Nanobody design against ribosomal protein bS16

The target was small ribosomal subunit protein bS16, or possibly one domain of it: MLKIRLKRIGRRQQPSYRIVVVEASKPRDGRTVEDLGSYNPRNKPSTFDVNTEKAKAWIFKGAQPTDTIAQYFVKLGLMEKPKKGSTKPSTEKKTKENKE

The starting nanobody, numbered sequentially along its chain, was: QVQLVESGGGVVQPGRSLRLSCAASGSDGVFLDMGWYRQAPGKQRELVASIDFLIGEINYADSVKGRFTISRDNSKNTMYLQMNSLKPEDTAVYYCYANVLRLGDDGRVIVEMYWGQGTQVTVSS

A model of the two together, with the target as the first chain:
């Protein structure tokens, strides 16, 4: 099963993360299939850099983001909100509402 | 565009409490993290507390651990800083900030940082 998750790579007091596609063969350290980007919460300002084209492509192939990443990807328009049997998953946000 | 408006500052005696609020408006925003900085006269601005929403972590400066508590009310889009056991060295202008994600024109995710105008906290006899 393919998953999209954060992989912690920083020191204990200086955490940083890669956003990765993994084969979930082991719970703790599944093999990295692809690197999608980074999240660095201790940068000033914090940084969040994801390759959205790759992320969408892997999601289309069936990769499943963790719940937290999925919430962000839905809000950014990279995937549709998963729902059990009540809402069409093909509703895409092609037109962005302008924020004034 | 996100606007941040602080409130709750004032003058208090040492040992008392204040609660700062930071109300966010102007968009639903995809918030990565929010928090508070403070700046005393003649000193560099320092991070006081932050909430990271992606990894679910809260961070405090060592000087405020155990005394200050940061929280967020998602229904009101408002962040709070409860400041207990205030000391004269906590005197500063307190600024809230937010890092907000947007999808840029080239399909890249952009982090935009927003600041409030600041609220004065003075702890003196």

Every structure and every effect on binding reported here was computed, not measured.

Step 1 changed the binder's Asp28 to Asn in CDR1 and Leu103 to Lys in CDR3. Asp28 had no lasting target contact, and Leu103 only grazed the target's Thr52 and Leu76. Neither the variant nor its parent, the best design so far, was predicted to be the better binder, so the parent stayed. Lys103 lay near the like-charged target Lys56, and binder Gly107 lost its backbone hydrogen bond to target Thr52. Added packing by the binder's Leu32 and Asn99 may have offset this.

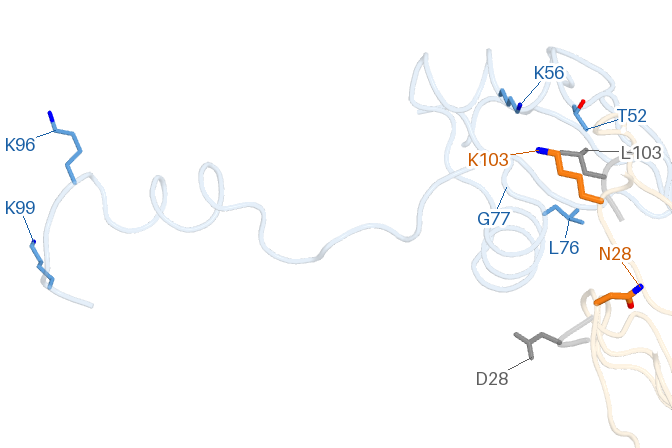
Leu103 to Lys and Asp28 to Asn, shown with target residues including Thr52, Lys56 and Leu76, with old side chains gray, new ones orange and the target's residues blue. Only one of the repeated predictions is pictured each time, with dashes for its possible hydrogen bonds; a bond that most other predictions lack is treated as absent in the text.

Step 2 changed Leu54 to Gly in CDR2 and Arg108 to Lys in CDR3. Leu54 packed against the target's Leu6, Tyr39, Phe48 and Tyr72, while Arg108 made no stable contact. Predicted affinity was far lower than the parent's, and the variant was dropped. The binder shifted on the target, and Gly54 offered only a backbone hydrogen bond to Tyr72. Emptying a hydrophobic pocket was the likelier cause, although the two replacements were not separated.

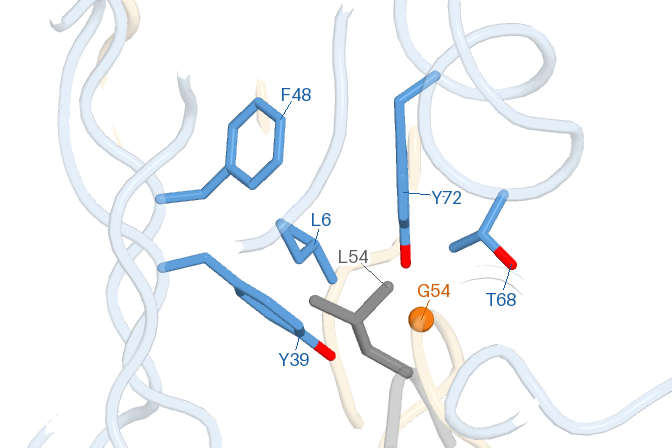
Leu54 to Gly, with target Leu6, Tyr39, Phe48, Thr68 and Tyr72.

Step 3 changed Gly107 to Ala and Arg108 to Gln in CDR3. The Gly107 backbone hydrogen-bonded to target Thr52, and Arg108 was free of the target. With these replacements the binder was modelled to grip about as well, and the parent was kept. Ala107 preserved the bond, which needs no particular side chain, and Gln108 remained free. Binder Leu54 also picked up target Thr68, without evident benefit.

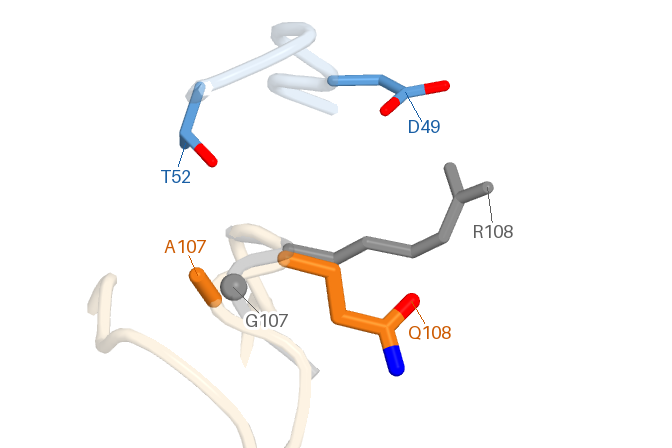
Gly107 to Ala and Arg108 to Gln, with target Asp49 and Thr52.

Step 4 changed Phe31 to Tyr in CDR1 and Met113 to Arg in CDR3. The Phe31 backbone bonded to target Tyr72, and Met113 rested against Pro45 in a target loop. The variant was predicted to bind better and became the parent. Both new residues kept the old contacts. Elsewhere, binder Leu54 reached target Thr68, and binder Arg108 formed a salt bridge with target Asp49. The gain may have been indirect, and neither replacement could be credited alone.

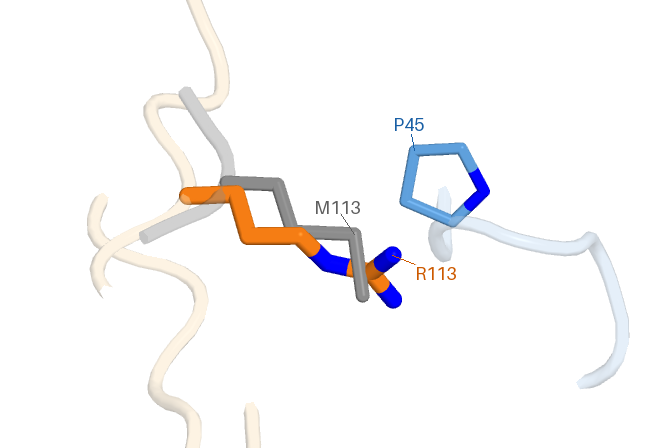
Met113 to Arg, with target Pro45.

Step 5 changed Gly29 to Ala in CDR1, where the glycine just brushed target Lys75. The variant was expected to bind about as strongly as the parent and was not adopted. Ala29 made no lasting contact. The loop apparently had room for a methyl group but no use for it.

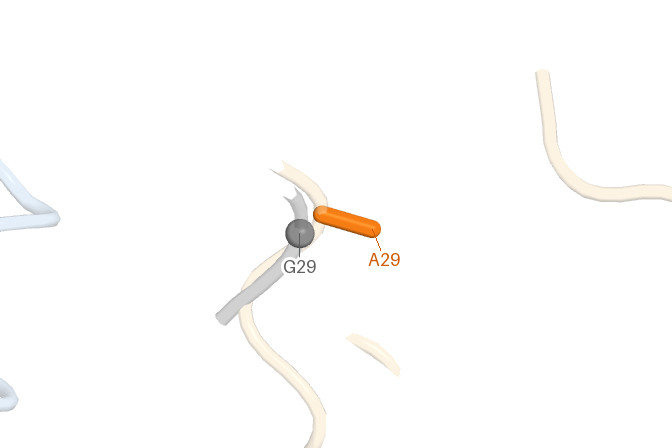
Gly29 to Ala, with no target residue near enough to draw.

Step 6 changed Asp33 to Arg in CDR1 and Asn99 to Asp in CDR3. Both old residues hydrogen-bonded to target Ser46. Computed affinity turned out essentially unchanged, and the parent stayed. The longer Arg33 bonded to the target's Tyr39, Ser46 and Pro41 backbone, whereas Asp99 only grazed Ser46. Binder Val111 gained packing, but Leu32 and Leu54 lost some, and the Arg108 salt bridge disappeared. Gains and losses seemed to cancel.

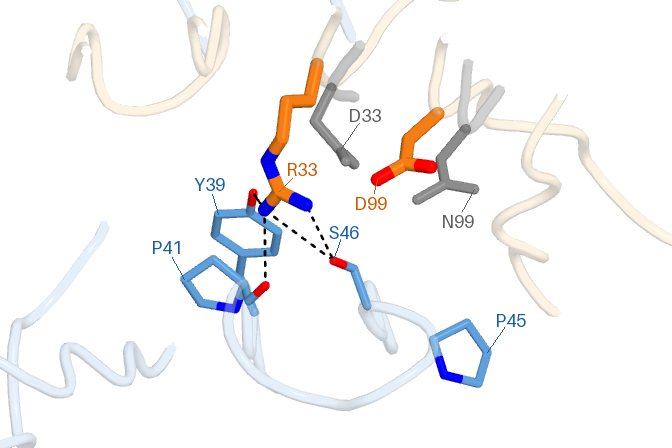
Asp33 to Arg and Asn99 to Asp, with target Tyr39, Pro41, Pro45 and Ser46.

Step 7 changed Tyr31 to Asn and Leu54 to Ile. Tyr31 held target Tyr72 through its backbone, and Leu54 filled the pocket between target Leu6, Tyr39, Phe48, Thr68 and Tyr72. Of the two designs, the parent was the better predicted binder, and it was retained. Asn31 kept the backbone bond, but Ile54 no longer reached Leu6 or Thr68. Several CDR3 contacts also went, despite a new salt bridge from binder Glu57 to target Arg42. Isoleucine branches nearer the backbone than leucine and may have filled the pocket less deeply, though Asn31 could have contributed.

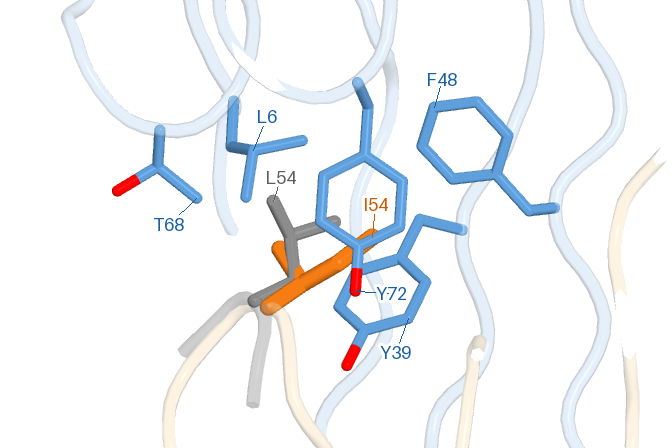
Leu54 to Ile, with target Leu6, Tyr39, Phe48, Thr68 and Tyr72.

Step 8 changed Asn59 to Glu in CDR2 and Gly107 to His in CDR3. Asn59 hydrogen-bonded to target Arg42, and the Gly107 backbone to target Thr52. Modelled affinity was lower than the parent's, so the variant was set aside. Glu59 made a salt bridge with Arg42 and His107 kept the backbone bond, but binder Val109 came off target Leu76. The bulky histidine may have displaced CDR3, at a cost that an exposed charge pair could not repay, but neither replacement was tried alone.

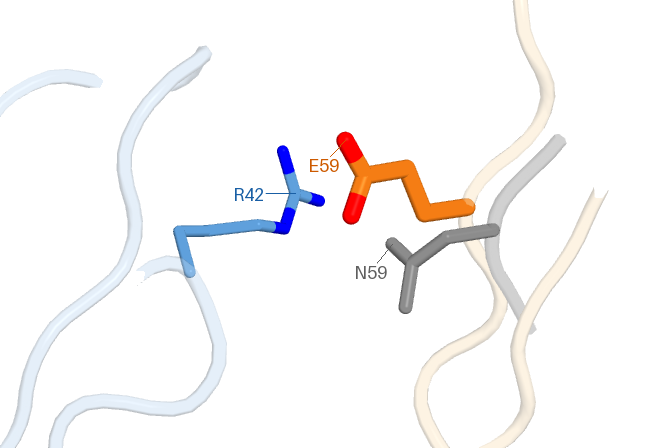
Asn59 to Glu, with target Arg42.

Step 9 changed Gly29, which lay lightly against target Lys75, to Arg. The predicted grip was about the same, and the parent stayed. Arg29 likewise only skimmed Lys75. The salt bridge from binder Arg108 to target Asp49 was again lost without a penalty, suggesting that it mattered little.

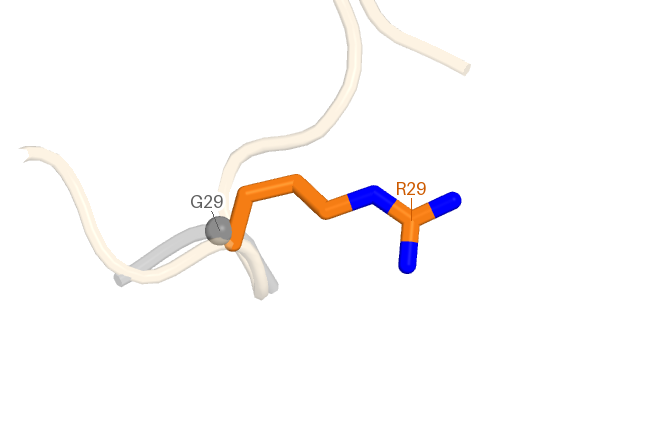
Gly29 to Arg, with no target residue in drawing range.

Step 10 changed Leu54 to His, within the pocket of target Leu6, Tyr39, Phe48, Thr68 and Tyr72. The variant was predicted to bind far worse and was discarded. It could not be placed reliably on the target, so no new contacts could be read. This single replacement showed that position 54 was sensitive, probably because the polar nitrogens of histidine are costly to bury among hydrophobic side chains.

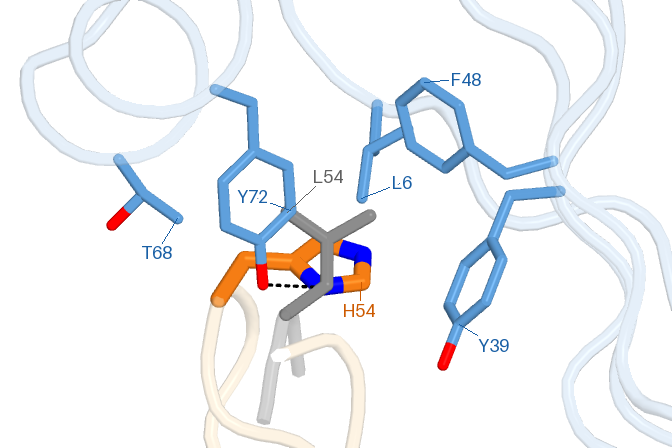
Leu54 to His, with target Leu6, Tyr39, Phe48, Thr68 and Tyr72.

Step 11 changed Leu101 to Ile and Val109 to His in CDR3. Leu101 packed against the target's Phe48, Tyr72 and Leu76, and Val109 against its Phe48, Val50 and Leu76. The variant was expected to bind much less strongly, and the parent was kept. No trustworthy binding arrangement emerged. The old residues together covered a hydrophobic patch spanning strand and helix, which altered branching, a polar ring or both could have disrupted.

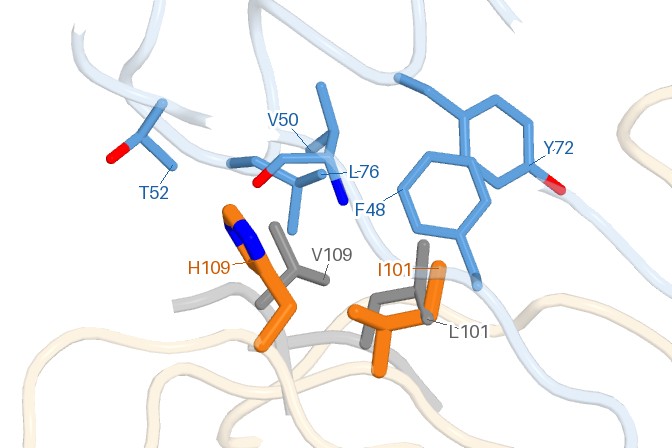
Leu101 to Ile and Val109 to His, with target Phe48, Val50, Thr52, Tyr72 and Leu76.

Step 12 changed Leu54 to Phe and Asn99 to Glu. Leu54 occupied the hydrophobic pocket, and Asn99 hydrogen-bonded to target Ser46. Computed affinity turned out higher, and the variant became the parent. Phe54 kept the leucine's partners and also reached Ile69 in the target helix. Glu99 packed against target Pro45 and Ser46 and bonded to both the side chain and backbone of Ser46. Binder Asp33 lost its own bond to Ser46, Arg108 its salt bridge, and Val109 its contact with target Val50. A fuller pocket and a firmer hold on the loop were both plausible reasons, and their shares remained unknown.

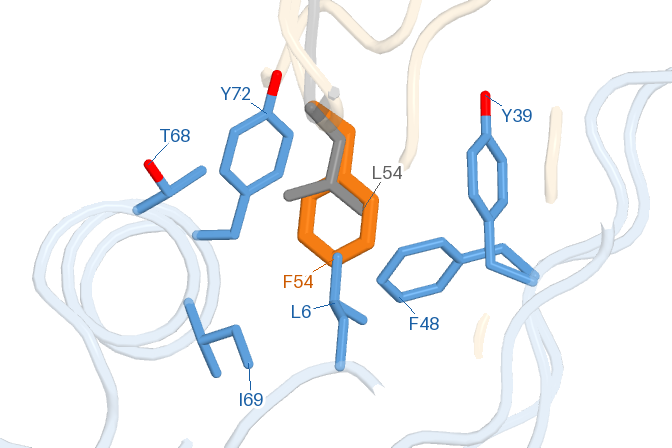
Leu54 to Phe, with target Leu6, Tyr39, Phe48, Thr68, Ile69 and Tyr72.

Step 13 changed Val100 to Thr in CDR3, where the valine had no persistent target contact. Of the two designs, the variant was the better predicted binder, and it became the parent. Thr100 itself only grazed target Lys75. However, binder Asp28 now packed against that lysine and formed a salt bridge with it, and the binder's Val30 backbone hydrogen-bonded to it. Exchanging a methyl for a hydroxyl may have helped CDR1 settle against the target helix.

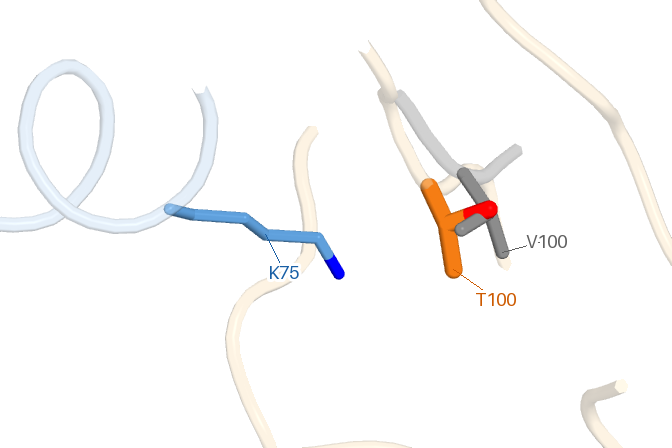
Val100 to Thr, with target Lys75.

Step 14 tried Gly29 to Ala on the new parent, in which the glycine had no lasting target contact. Predicted affinity was far lower, and the variant was dropped. Ala29 also stayed clear of the target, but the binder shifted, and the contacts from Asp28 and the Val30 backbone to target Lys75 were lost. The same replacement had been neutral in step 5, before those contacts formed. Glycine may have allowed a loop shape that they required.

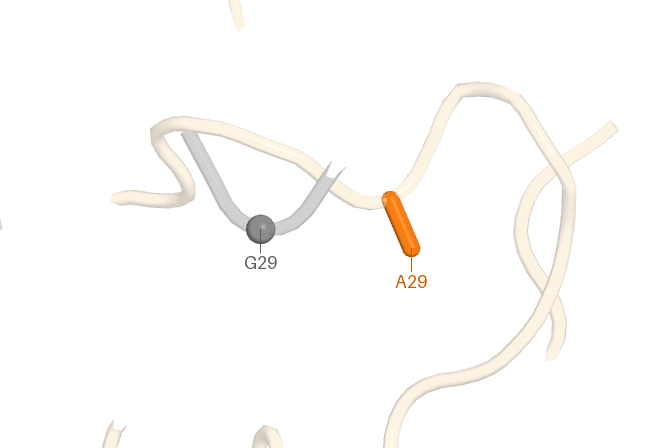
Gly29 to Ala in superimposed designs, with no target residue close enough to show.

Step 15 changed Gly104 to Leu and Asp105 to Ser in CDR3. Neither old residue touched the target consistently. With these replacements the binder was modelled to grip far worse, and the parent stayed. The new residues made no stable contacts either, yet the binder sat differently on the target. Direct contacts did not explain this, though losing a flexible glycine could have reshaped the loop.

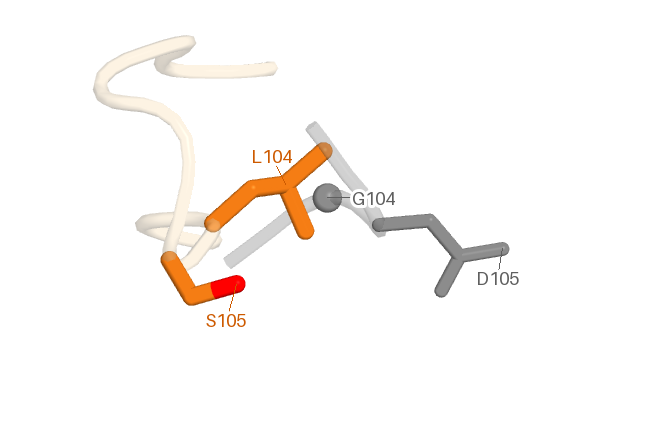
Gly104 to Leu and Asp105 to Ser in superimposed designs, with no target residue near enough to draw.

Step 16 changed Arg102 to Met in CDR3, where the arginine lightly touched target Leu76. The variant was predicted to bind far worse and was not kept. Its position on the target could not be determined with confidence. So slight a contact did not account for the loss, and Arg102 may instead have supported the loop's shape.

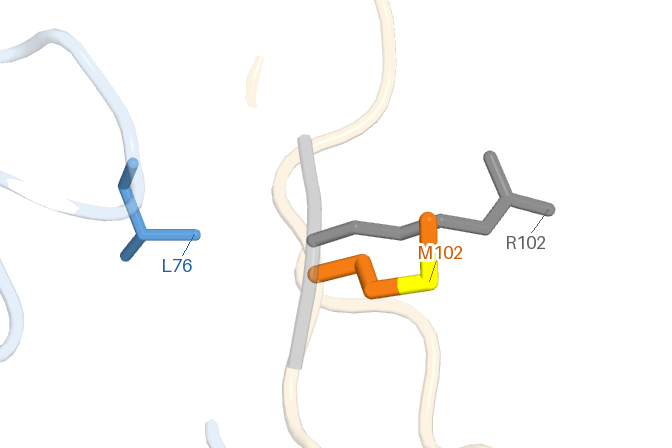
Arg102 to Met in superimposed designs, with target Leu76.

Step 17 changed Asp33 to Ile and Asp105 to Ser. Asp33 by now only brushed target Ser46, and Asp105 was free. The variant was expected to bind about as strongly, so the parent stayed. Ile33 grazed the target's Tyr39, Lys44 and Ser46, while Ser105 remained free. Binder Val111 gained packing, and Asp28, Leu32 and Ile55 lost some. Tolerance of Ser105 here pointed to Leu104 as the problem in step 15, unless Ile33 had compensated.

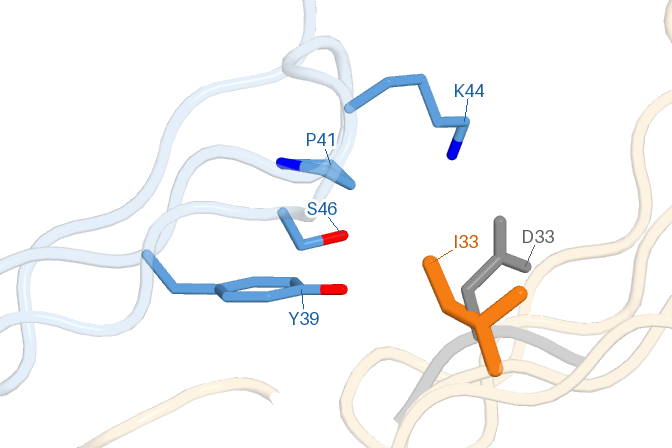
Asp33 to Ile, with target Tyr39, Pro41, Lys44 and Ser46.

Step 18 combined Gly29 to Ala with Asp33 to Ile. Gly29 made no stable contact, and Asp33 lay at the edge of target Ser46. Computed affinity turned out about unchanged, and the parent was retained. Ile33 skimmed target Tyr39 and Ser46, and Ala29 stayed clear. The same Lys75 contacts vanished as in step 14, so their loss alone could not explain that large drop. Ile33 may have steadied the binder's position, though the contacts did not show how.

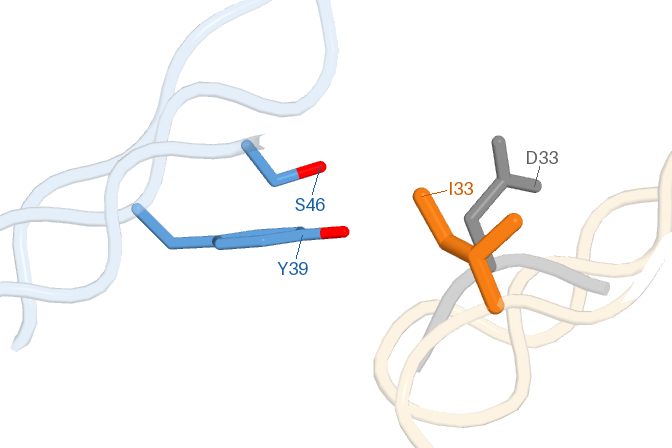
Asp33 to Ile, with target Tyr39 and Ser46.

Step 19 changed Asp106 to Ser in CDR3, where the aspartate had no regular target contact. Neither design was predicted to bind better than the other, and the parent stayed. Ser106 was also free of the target, so the charge here seemed dispensable. A new salt bridge from binder Asp33 to target Lys44 brought no evident gain.

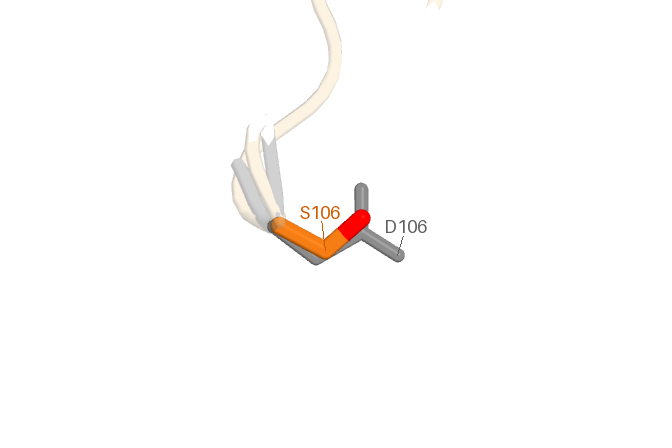
Asp106 to Ser, with no target residue in drawing range.

The best design came from step 13 and carried Phe31 to Tyr, Leu54 to Phe, Asn99 to Glu, Val100 to Thr and Met113 to Arg. It was predicted to bind far better than the starting nanobody, with a confidently modelled interface.

Its sequence was: QVQLVESGGGVVQPGRSLRLSCAASGSDGVYLDMGWYRQAPGKQRELVASIDFFIGEINYADSVKGRFTISRDNSKNTMYLQMNSLKPEDTAVYYCYAETLRLGDDGRVIVERYWGQGTQVTVSS

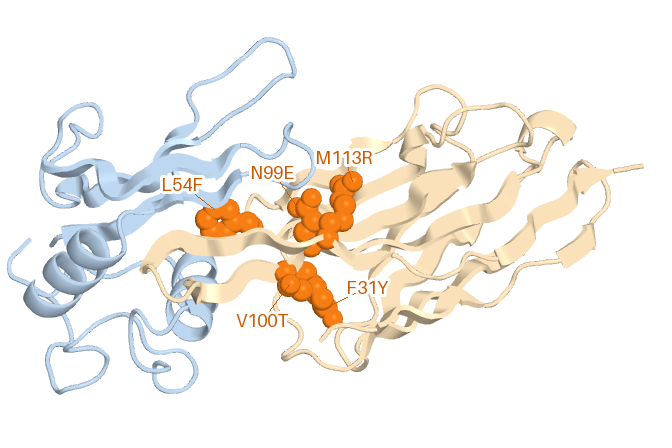
The whole final complex, with the target pale blue, the binder pale orange and side chains that differ from the start as orange spheres.

The predictions favored, above all, nonpolar cover for the target's surface around Tyr39, Phe48 and Tyr72. Binder position 54 was best served by a large hydrophobic side chain, with Phe reaching target Leu6 and Ile69. His was disfavored there, as were variants carrying Gly or Ile. The binder's Leu32 and Ile55 packed alongside, Asp52 hydrogen-bonded to target Tyr39, and Leu101 and Val109 covered target Phe48 and Leu76.

Around this core, the favored design used Glu99 to hydrogen-bond to target Ser46 and Arg113 to rest on target Pro45. It had the small polar Thr at 100, with the acidic Asp28 and the Val30 backbone holding target Lys75. Positions 31 and 107 bonded through their backbones to target Tyr72 and Thr52, while 33 and 106 tolerated different side chains.

The predictions argued against polar rings in the hydrophobic core and against counting on peripheral salt bridges, which came and went without reliably changing the outcome. They also favored keeping the binder's Arg102 and, less certainly, Gly29 and Gly104, since changes involving these loop residues could upset the whole complex even though they hardly met the target.